# Refining a minibinder against ribosomal protein uS5

The target was uS5, a protein of the small ribosomal subunit, from Planctomycetota. The sequence used may cover only one domain.

Target sequence: MVQIRRCSCVVKGGRRFSFSALVVVGDKNGRVGWGYGKATEVPVAVEKAVKNADRNMTDVPLEGRTIPHQVVGRYGAAKVLLLPASPGTGIIAGETVRAVVDSLGVADILTKSRGSNNPINLVKATFDGLKRLRTRETVSRLRGVELS

The site lay along a target strand running from F19 to G26, with neighbouring loops and helices on either side. The starting design, a 94-residue minibinder, paired its first strand with that target strand and rested its second helix near the target's V42, P43 and V46.

Starting sequence: QNYRYIYIFPLLPNAQLPKSKIAKRPQGMGRFRASNLSSVEDIKREIREVENRIRDLEEDLKGASEEDREIIEILIQFFESILRILKRMLRELQ

Predicted complex (target, then binder):
Amino acid sequence: MVQIRRCSCVVKGGRRFSFSALVVVGDKNGRVGWGYGKATEVPVAVEKAVKNADRNMTDVPLEGRTIPHQVVGRYGAAKVLLLPASPGTGIIAGETVRAVVDSLGVADILTKSRGSNNPINLVKATFDGLKRLRTRETVSRLRGVELS
Amino acid sequence: QNYRYIYIFPLLPNAQLPKSKIAKRPQGMGRFRASNLSSVEDIKREIREVENRIRDLEEDLKGASEEDREIIEILIQFFESILRILKRMLRELQ
């Protein structure tokens, strides 16, 4: 389900409209970004959001078709739980979180969001969680900084 | 260079749309999702799909109510901006 929002403001001499766009981009191989744009014209808002996303890409470690471990991401009132899932589970997520994890390249993941339905806050909370992810190799190396 | 897969959620929740079935349809909303943009062939396929979406919206416009007309025109603007982005990506790949 997608909603288009338009703000109108009556000024002397006419109506003004404001459009916003939220963009998620990714390579489906562990690299994902998001951006936001606002303008009086739809194409301008979209272009601003895409440019913003291109500058804000994040690399996320993946474990095959899923994430390495569970995490919780937070922003404002938004809280997003991300759980690894077995092959065949698919992506269990609301529309906003799904866009992020699908763009990231995850095929199997369980998610649960709470607190806020604001898509921007949900995206920010999701990215907060993704940035906390560590590979099992990284965790093993840190724990096993070898005594030998 | 890595090629991007793009999901675009237009026009976040600060504006209200008329309540209509067109605004609530997954395909009819101002959302773009492309899950495969890794080659020239993939981008060309997405361009064709967006062009078809625009054509379908232009057909919907012919019989649309006043409320639906405004929504459809905004959706056409949105998909035209997506088309521009895809064509730019295609040029950069070639």
């Amino acid at each position: 389900m997608v909603q288009i929002r338009r703000c109108s403001c009556v000024v002397k001499g006419g109506r003004r409209f404001s459009f916003s766009a939220l963009v998620v981009v990714g390579d489906k191989n562990g690299r994902v970004g998001w951006g936001y744009g606002k303008a009086t014209e739809v194409p301008v808002a979209v272009e601003k959001a895409v440019k913003n996303a291109d500058r804000n890409m994040t690399d996320v470690p993946l474990e095959g078709r899923t994430i390495p471990h569970q995490v919780v991401g937070r922003y404002g009132a938004a809280k997003v739980l991300l759980l690894p899932a077995s092959p065949g589970t698919g992506i269990i997520a609301g529309e906003t979180v799904r866009a992020v994890v699908d763009s990231l390249g995850v095929a199997d993941i369980l998610t649960k969001s709470r607190g806020s339905n604001n898509p921007i806050n949900l995206v920010k909370a999701t990215f907060d969680g993704l940035k906390r992810l560590r590979t099992r190799e990284t965790v093993s190396r840190l724990r096993g900084v070898e005594l030998s | 260079q890595n090629y991007r897969y793009i999901y675009i959620f237009p026009l976040l929740p600060n504006a209200q749309l008329p309540k209509s079935k067109i605004a609530k349809r997954p395909q009819g909303m101002g959302r773009f999702r492309a899950s495969n943009l890794s080659s020239v062939e993939d981008i060309k396929r997405e361009i064709r799909e967006v062009e078809n979406r625009i054509r379908d919206l232009e057909e919907d416009l012919k019989g649309a109510s006043e409320e639906d007309r405004e929504i459809i025109e905004i959706l056409i603007q949105f998909f035209e901006s997506i088309l521009r982005i895809l064509k730019r990506m295609l040029r950069e790949l070639q």

All structures and outcomes below were computed by a structural model, so they are plausible predictions that no experiment has checked. Each step mutated the running best, which at first was the starting design.

## Step 1: I6V and L75F

The binder carrying I6V and L75F was predicted to underperform the running best in binding the target. In the binder's first strand, I6 had rested against the target's V25, while L75, in the second helix, had made no lasting target contact. The variant could not be placed reliably. Valine may have offered too little surface, or phenylalanine may have crowded the binder's fold. Neither mutation was kept.

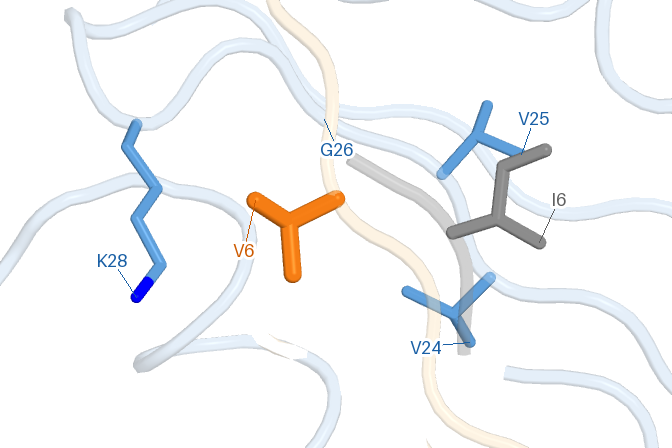
I6V near the target's V24, V25 and G26, with the old side chain gray, the new one orange and target residues blue. Dashes in these pictures mark polar contacts in a single prediction; the text goes by what most predictions agree on, which may be fewer bonds.

## Step 2: R4K and Y5A

Next came R4K and Y5A, and the result was predicted to be a far tighter binder than the running best. In the first strand, R4 had only grazed the target's G26, whereas K4 formed a backbone hydrogen bond with it and lay against the target's D27 and K28. A5 preserved the tyrosine's backbone bond to G26, and its neighbours on the target changed from D27 and K28 to K28 and S103. Removing the ring may have let the strand settle closer, although the mutations were not tested separately. This became the running best.

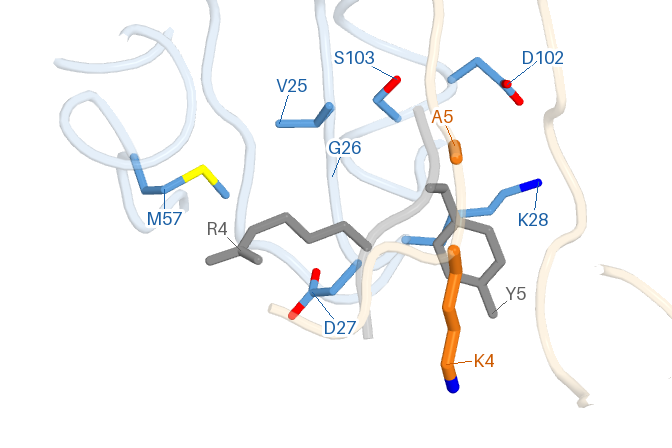
Y5A and R4K beside the target's G26, D27, K28 and S103.

## Step 3: P10I and I82W

The P10I and I82W changes greatly hurt predicted binding. P10, at the end of the first strand, had touched the target's V2, but I10 met the target's A21 and V42 instead. In the second helix, W82 brushed V42 where isoleucine had made no steady contact. The binder shifted, gaining some hydrophobic contacts while K4 and S35 lost their hold on the target's K28. The larger side chains may have pushed it out of position, and both were discarded.

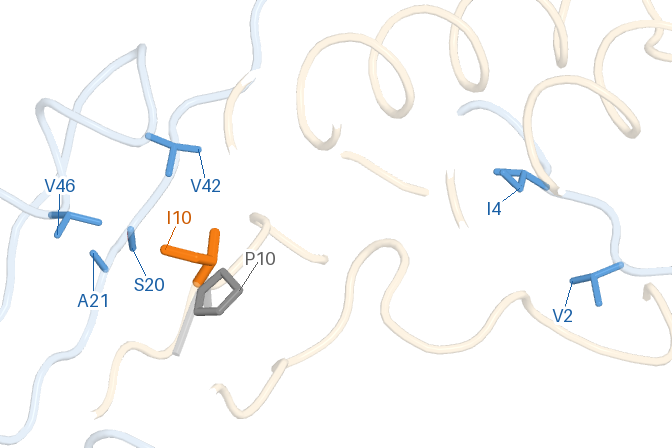
P10I among the target's V2, A21 and V42.

## Step 4: A5Y, P13H and E92K

With A5Y, P13H and E92K, predicted binding deteriorated relative to the running best. The restored tyrosine traded contact with the target's S103 for D27, while the binder's K4 lost its packing against the target's D27 and K28. In a loop, H13 reached the target's R5 and R6, where proline had only skimmed C7. Position 92 stayed clear of the target. New backbone bonds to the target's V2 and I4 evidently did not compensate. Together with step 2, this suggested that a bulky residue 5 displaces residue 4. The running best stood.

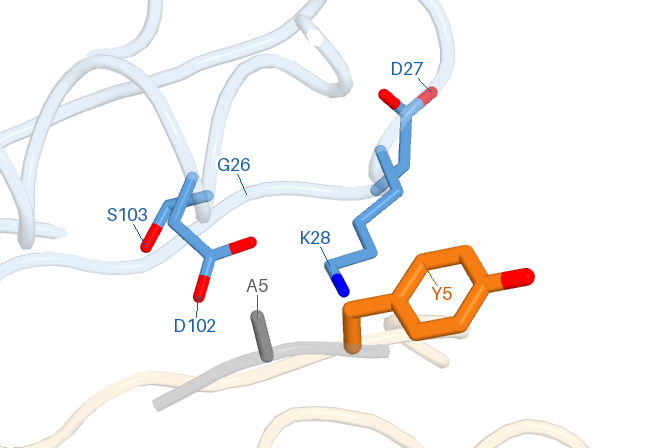
A5Y near the target's G26, D27, K28 and S103.

## Step 5: F9E and E70R

Introducing F9E and E70R strengthened predicted binding. F9 had nestled against the target's L22, E95 and A99, but E9 retained only the backbone bond to L22. In the second helix, R70 gave up the salt bridge that glutamate had made with the target's R6. These losses do not explain the gain, but nearby rearrangements might. The binder's Y7 left the target's D102 to lie against V24 and E95, and the binder's S35 took over hydrogen bonding to D102. Both mutations were carried forward.

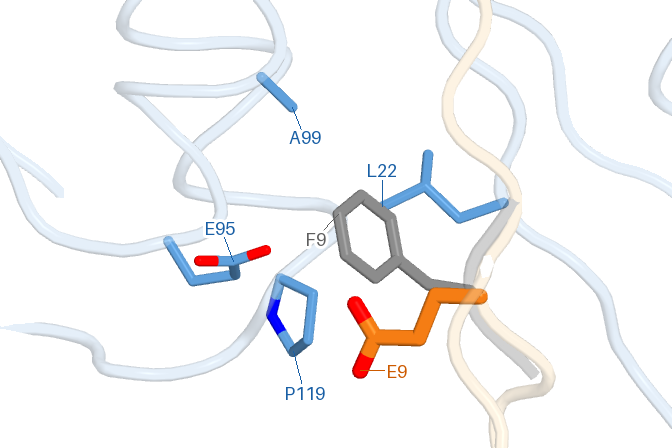
F9E near the target's L22, E95 and A99.

## Step 6: Y7L and S35Y

For the Y7L and S35Y variant, predicted binding was far weaker than that of the running best, with no dependable placement on the target. Y7 had bridged the target's strand and helix, making a backbone bond to V24 and contacting V24, E95 and A99. The loop residue S35 had hydrogen bonded to the target's K28 and D102. Leucine lacks the broad ring, and tyrosine may have been too large for serine's place. Both were dropped.

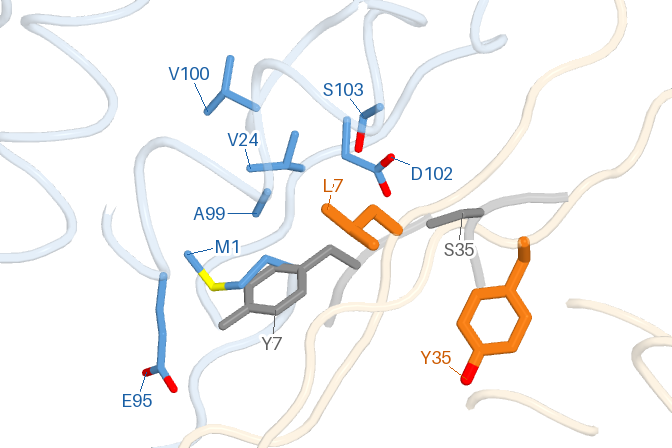
Y7L and S35Y near the target's V24, E95, A99 and D102.

## Step 7: Y7N, R31K, I74T and S81I

Carrying Y7N, R31K, I74T and S81I, the binder was predicted to fall far short of the running best. Besides Y7, the residues replaced were R31, a loop residue against the target's E95, and the helix residues I74 and S81, against the target's F19 and its P43 and V46 respectively. No trustworthy complex emerged. Small polar groups at positions 7 and 74 plausibly removed hydrophobic surface, but no single cause could be isolated. The set was rejected.

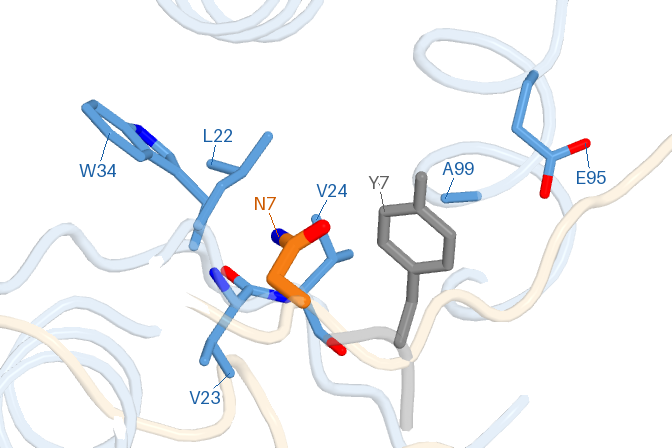
Y7N, laid onto the earlier design's pose, near the target's V24, E95 and A99.

## Step 8: Q1H, K4Y, Y7Q and Q77E

Combining Q1H, K4Y, Y7Q and Q77E gave what was expected to be a much looser binder than the running best, and its position was uncertain. Q1 had scarcely reached the target's D54, K4 had engaged the target's G26 to K28, and Q77 had leaned on the target's P43. Leucine, asparagine and glutamine at position 7 had now each accompanied a large predicted loss. That pointed to a need for the ring, though other mutations were always present. Nothing was kept.

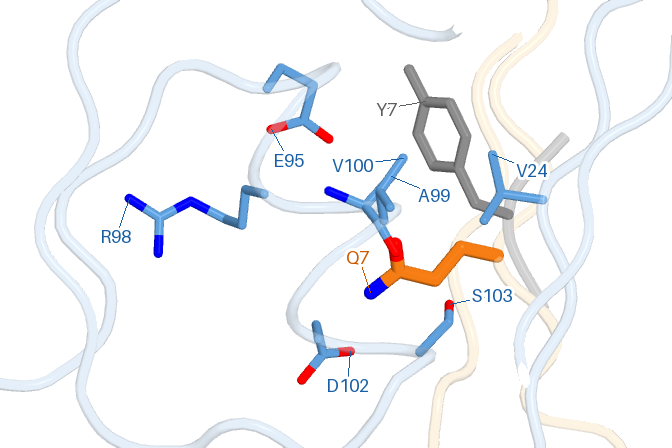
Y7Q, overlaid on the earlier design's pose, near the target's V24, E95 and A99.

## Step 9: I6M, Q16M and R31K

The I6M, Q16M and R31K changes helped predicted binding. M6 maintained isoleucine's contact with the target's V25. In a loop, M16 lay against the target's F17 and F19, which glutamine had not steadily engaged, and flexible, nonpolar methionine suits such aromatic surfaces. K31 formed a salt bridge with the target's E95, which arginine had merely touched in the running best. R31K was therefore unlikely to have caused the loss in step 7 by itself. This variant became the running best.

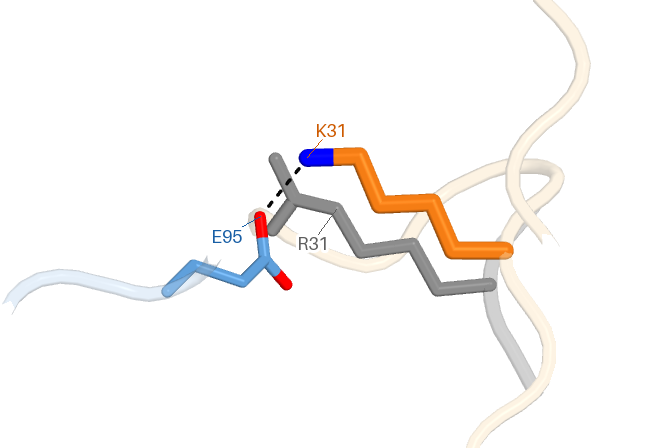
R31K beside the target's E95.

## Step 10: E59R and K62R

After E59R and K62R, predicted binding remained about the same. Both positions lay in the binder's first helix and had no steady target contact before or after, which probably explains why even a charge reversal mattered little. The binder's Q77 moved from the target's P43 to V42. The running best was retained.

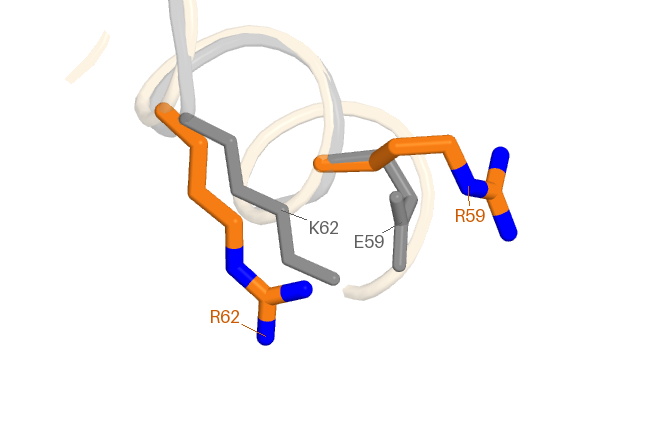
E59R and K62R, with no target residue close enough to draw.

## Step 11: E9P, I74T and E80L

Introducing E9P, I74T and E80L sharply weakened predicted binding and left the binder without a reliable position. E9 had made a backbone bond with the target's L22, and proline, having no amide hydrogen, fits poorly in paired strands. As in step 7, threonine replaced the isoleucine that had met the target's F19. E80, in the same binder helix, had lacked a steady contact. Either of the first two mutations could explain the loss, and all were discarded.

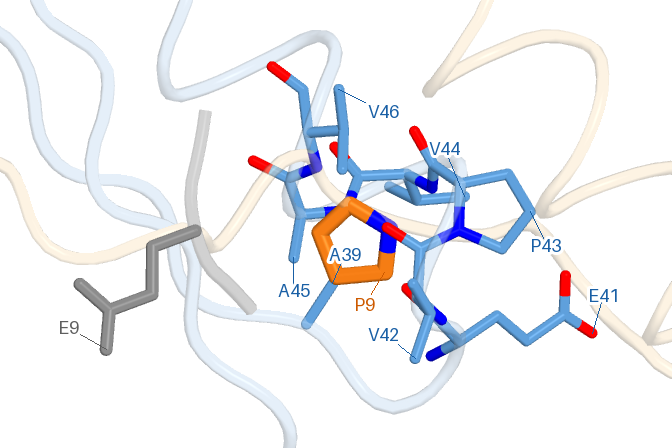
E9P, laid onto the earlier design's pose, with the target's V42, P43 and V46.

## Step 12: M16I, Q27R, E46N and D68E

For the M16I, Q27R, E46N and D68E variant, predicted binding was stronger than that of the running best. I16 held on to the target's F19 but gave up methionine's contact with F17. The other mutated positions, in a loop and the two helices, made no lasting target contact before or after. Elsewhere, the binder's R33 gained a salt bridge with the target's D102 and its L11 met the target's A21, while some contacts with the target's G26 and P43 disappeared. Any benefit thus appeared indirect. All four mutations were carried forward.

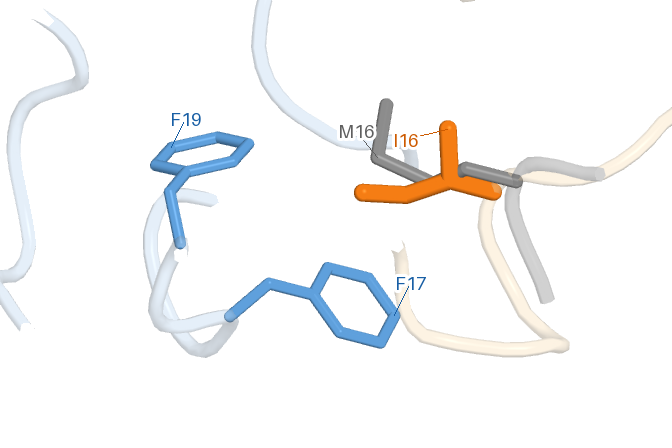
M16I beside the target's F17 and F19.

## Step 13: N14P, P26I and R33P

The binder carrying N14P, P26I and R33P was predicted to bind far less well than the running best. Loop positions 14 and 26 had no steady target contact in either form. R33, in the second strand, had lain along the target's R98 and A99 and paired with D102, despite R98's like charge. Proline lost all of this and may also have distorted the strand. The binder's Y7 returned to the target's D102, losing its packing with V24 and E95. The mutations were dropped.

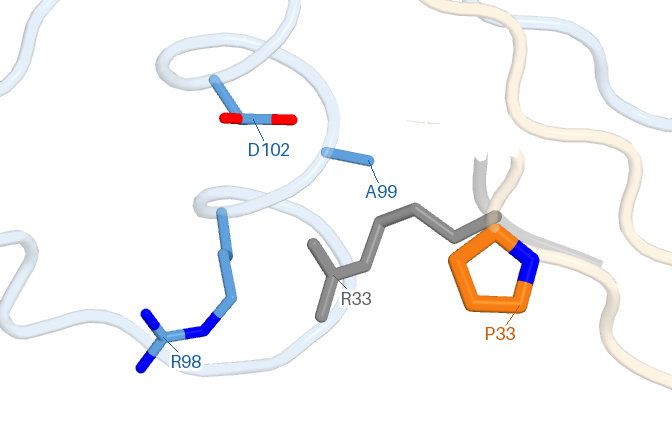
R33P near the target's R98, A99 and D102.

## Step 14: D42G and I71L

D42G and I71L together yielded what was predicted to be a far looser binder than the running best, with no credible placement. Neither original residue had steadily touched the target, so the contacts offered no explanation. Glycine may have destabilized the first helix, or leucine may have altered how the second helix packed. Neither was kept.

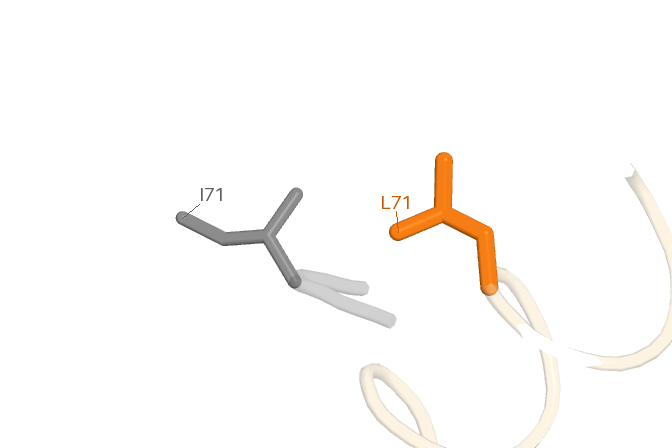
I71L, overlaid on the earlier design's pose, with no target residue near enough to draw.

## Step 15: E9A, A15F and R88K

The E9A, A15F and R88K changes hurt predicted binding. A9 preserved the backbone bond to the target's L22. However, F15 lost alanine's contact with the target's F17, and the binder's neighbouring I16 left the target's F19, suggesting that the loop could not accommodate the ring. In the second helix, the shorter K88 did not sustain arginine's salt bridge with the target's E47. The running best stood.

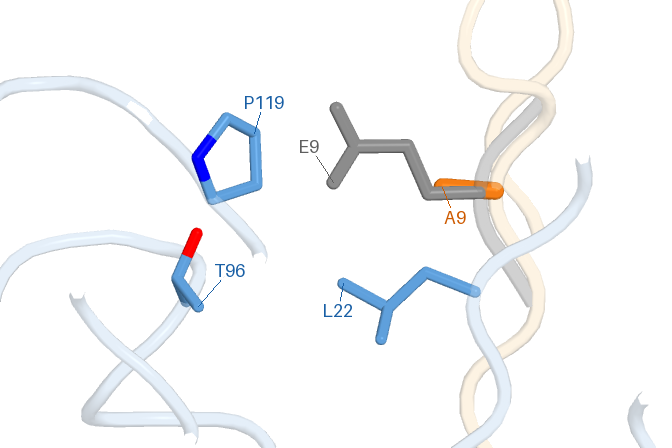
E9A near the target's L22, T96 and P119.

## Step 16: P10H and F78V

With P10H and F78V, predicted binding deteriorated severely. P10 had only skimmed the target's S20, whereas H10 pressed against the target's V42. In the second helix, F78 had spanned V42 and V46, but valine reached only V42. The binder shifted, and its L11 lost contact with the target's A21 and L22. As in step 3, a larger residue 10 accompanied a displaced binder, though the smaller residue 78 may have contributed. Both mutations were rejected.

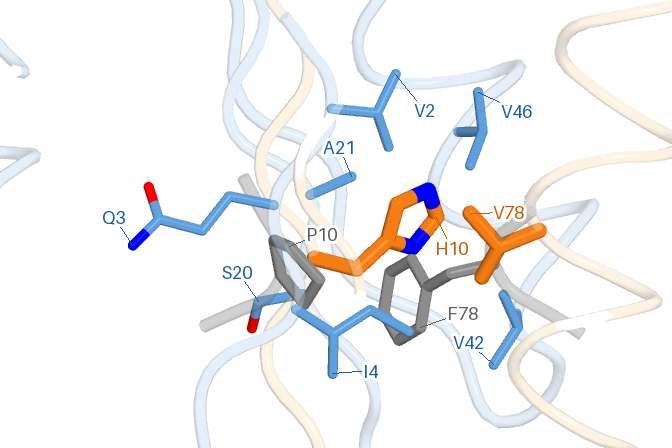
P10H and F78V near the target's S20, A21, V42 and V46.

## The best design

The design from step 12 was the best overall. It had a confidently modelled interface and was predicted to bind far better than the start. It carried R4K, Y5A, I6M, F9E, Q16I, Q27R, R31K, E46N, D68E and E70R.

Final sequence: QNYKAMYIEPLLPNAILPKSKIAKRPRGMGKFRASNLSSVEDIKRNIREVENRIRDLEEDLKGASEEERRIIEILIQFFESILRILKRMLRELQ

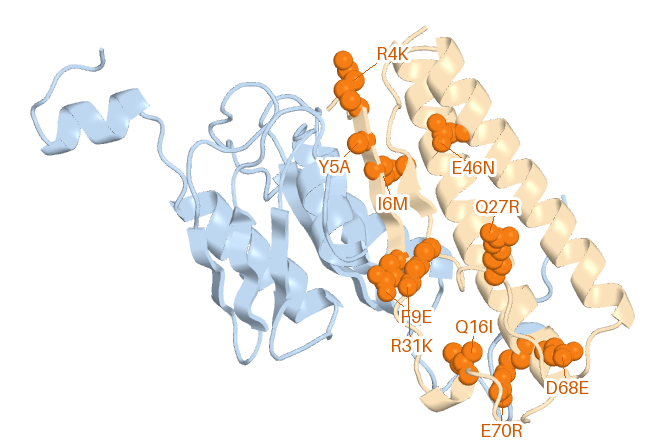
The final complex, with the target pale blue, the binder pale orange and side chains that differ from the start as orange spheres.

## What this target wants

Because mutations always came in groups, these preferences are inferences. The predictions favored a binder strand hydrogen bonded through the backbones of positions 4, 5, 7, 9 and 11 to the target's G26, V24, L22 and S20. Along it, they favored lysine at 4 beside a small residue at 5, tyrosine at 7, and nonpolar side chains at 6, 8 and 11. Position 9 did not need a ring.

Around that strand, the favored binder placed a small residue at 15 against the target's F17, hydrophobic residues at 16 and 74 against the target's F19, and phenylalanine at 78 across the target's V42 and V46. Its K31, R33 and R88 answered the target's acidic E95, D102 and E47, and its S35 added a hydrogen bond to D102.

The predictions argued against replacing the binder's Y7 or P10, putting proline at 9 or 33, adding bulk at 5, 15 or 35, and shrinking 74 or 78. They also favored caution in the binder's helices, where even mutations away from the target could abolish the modelled complex.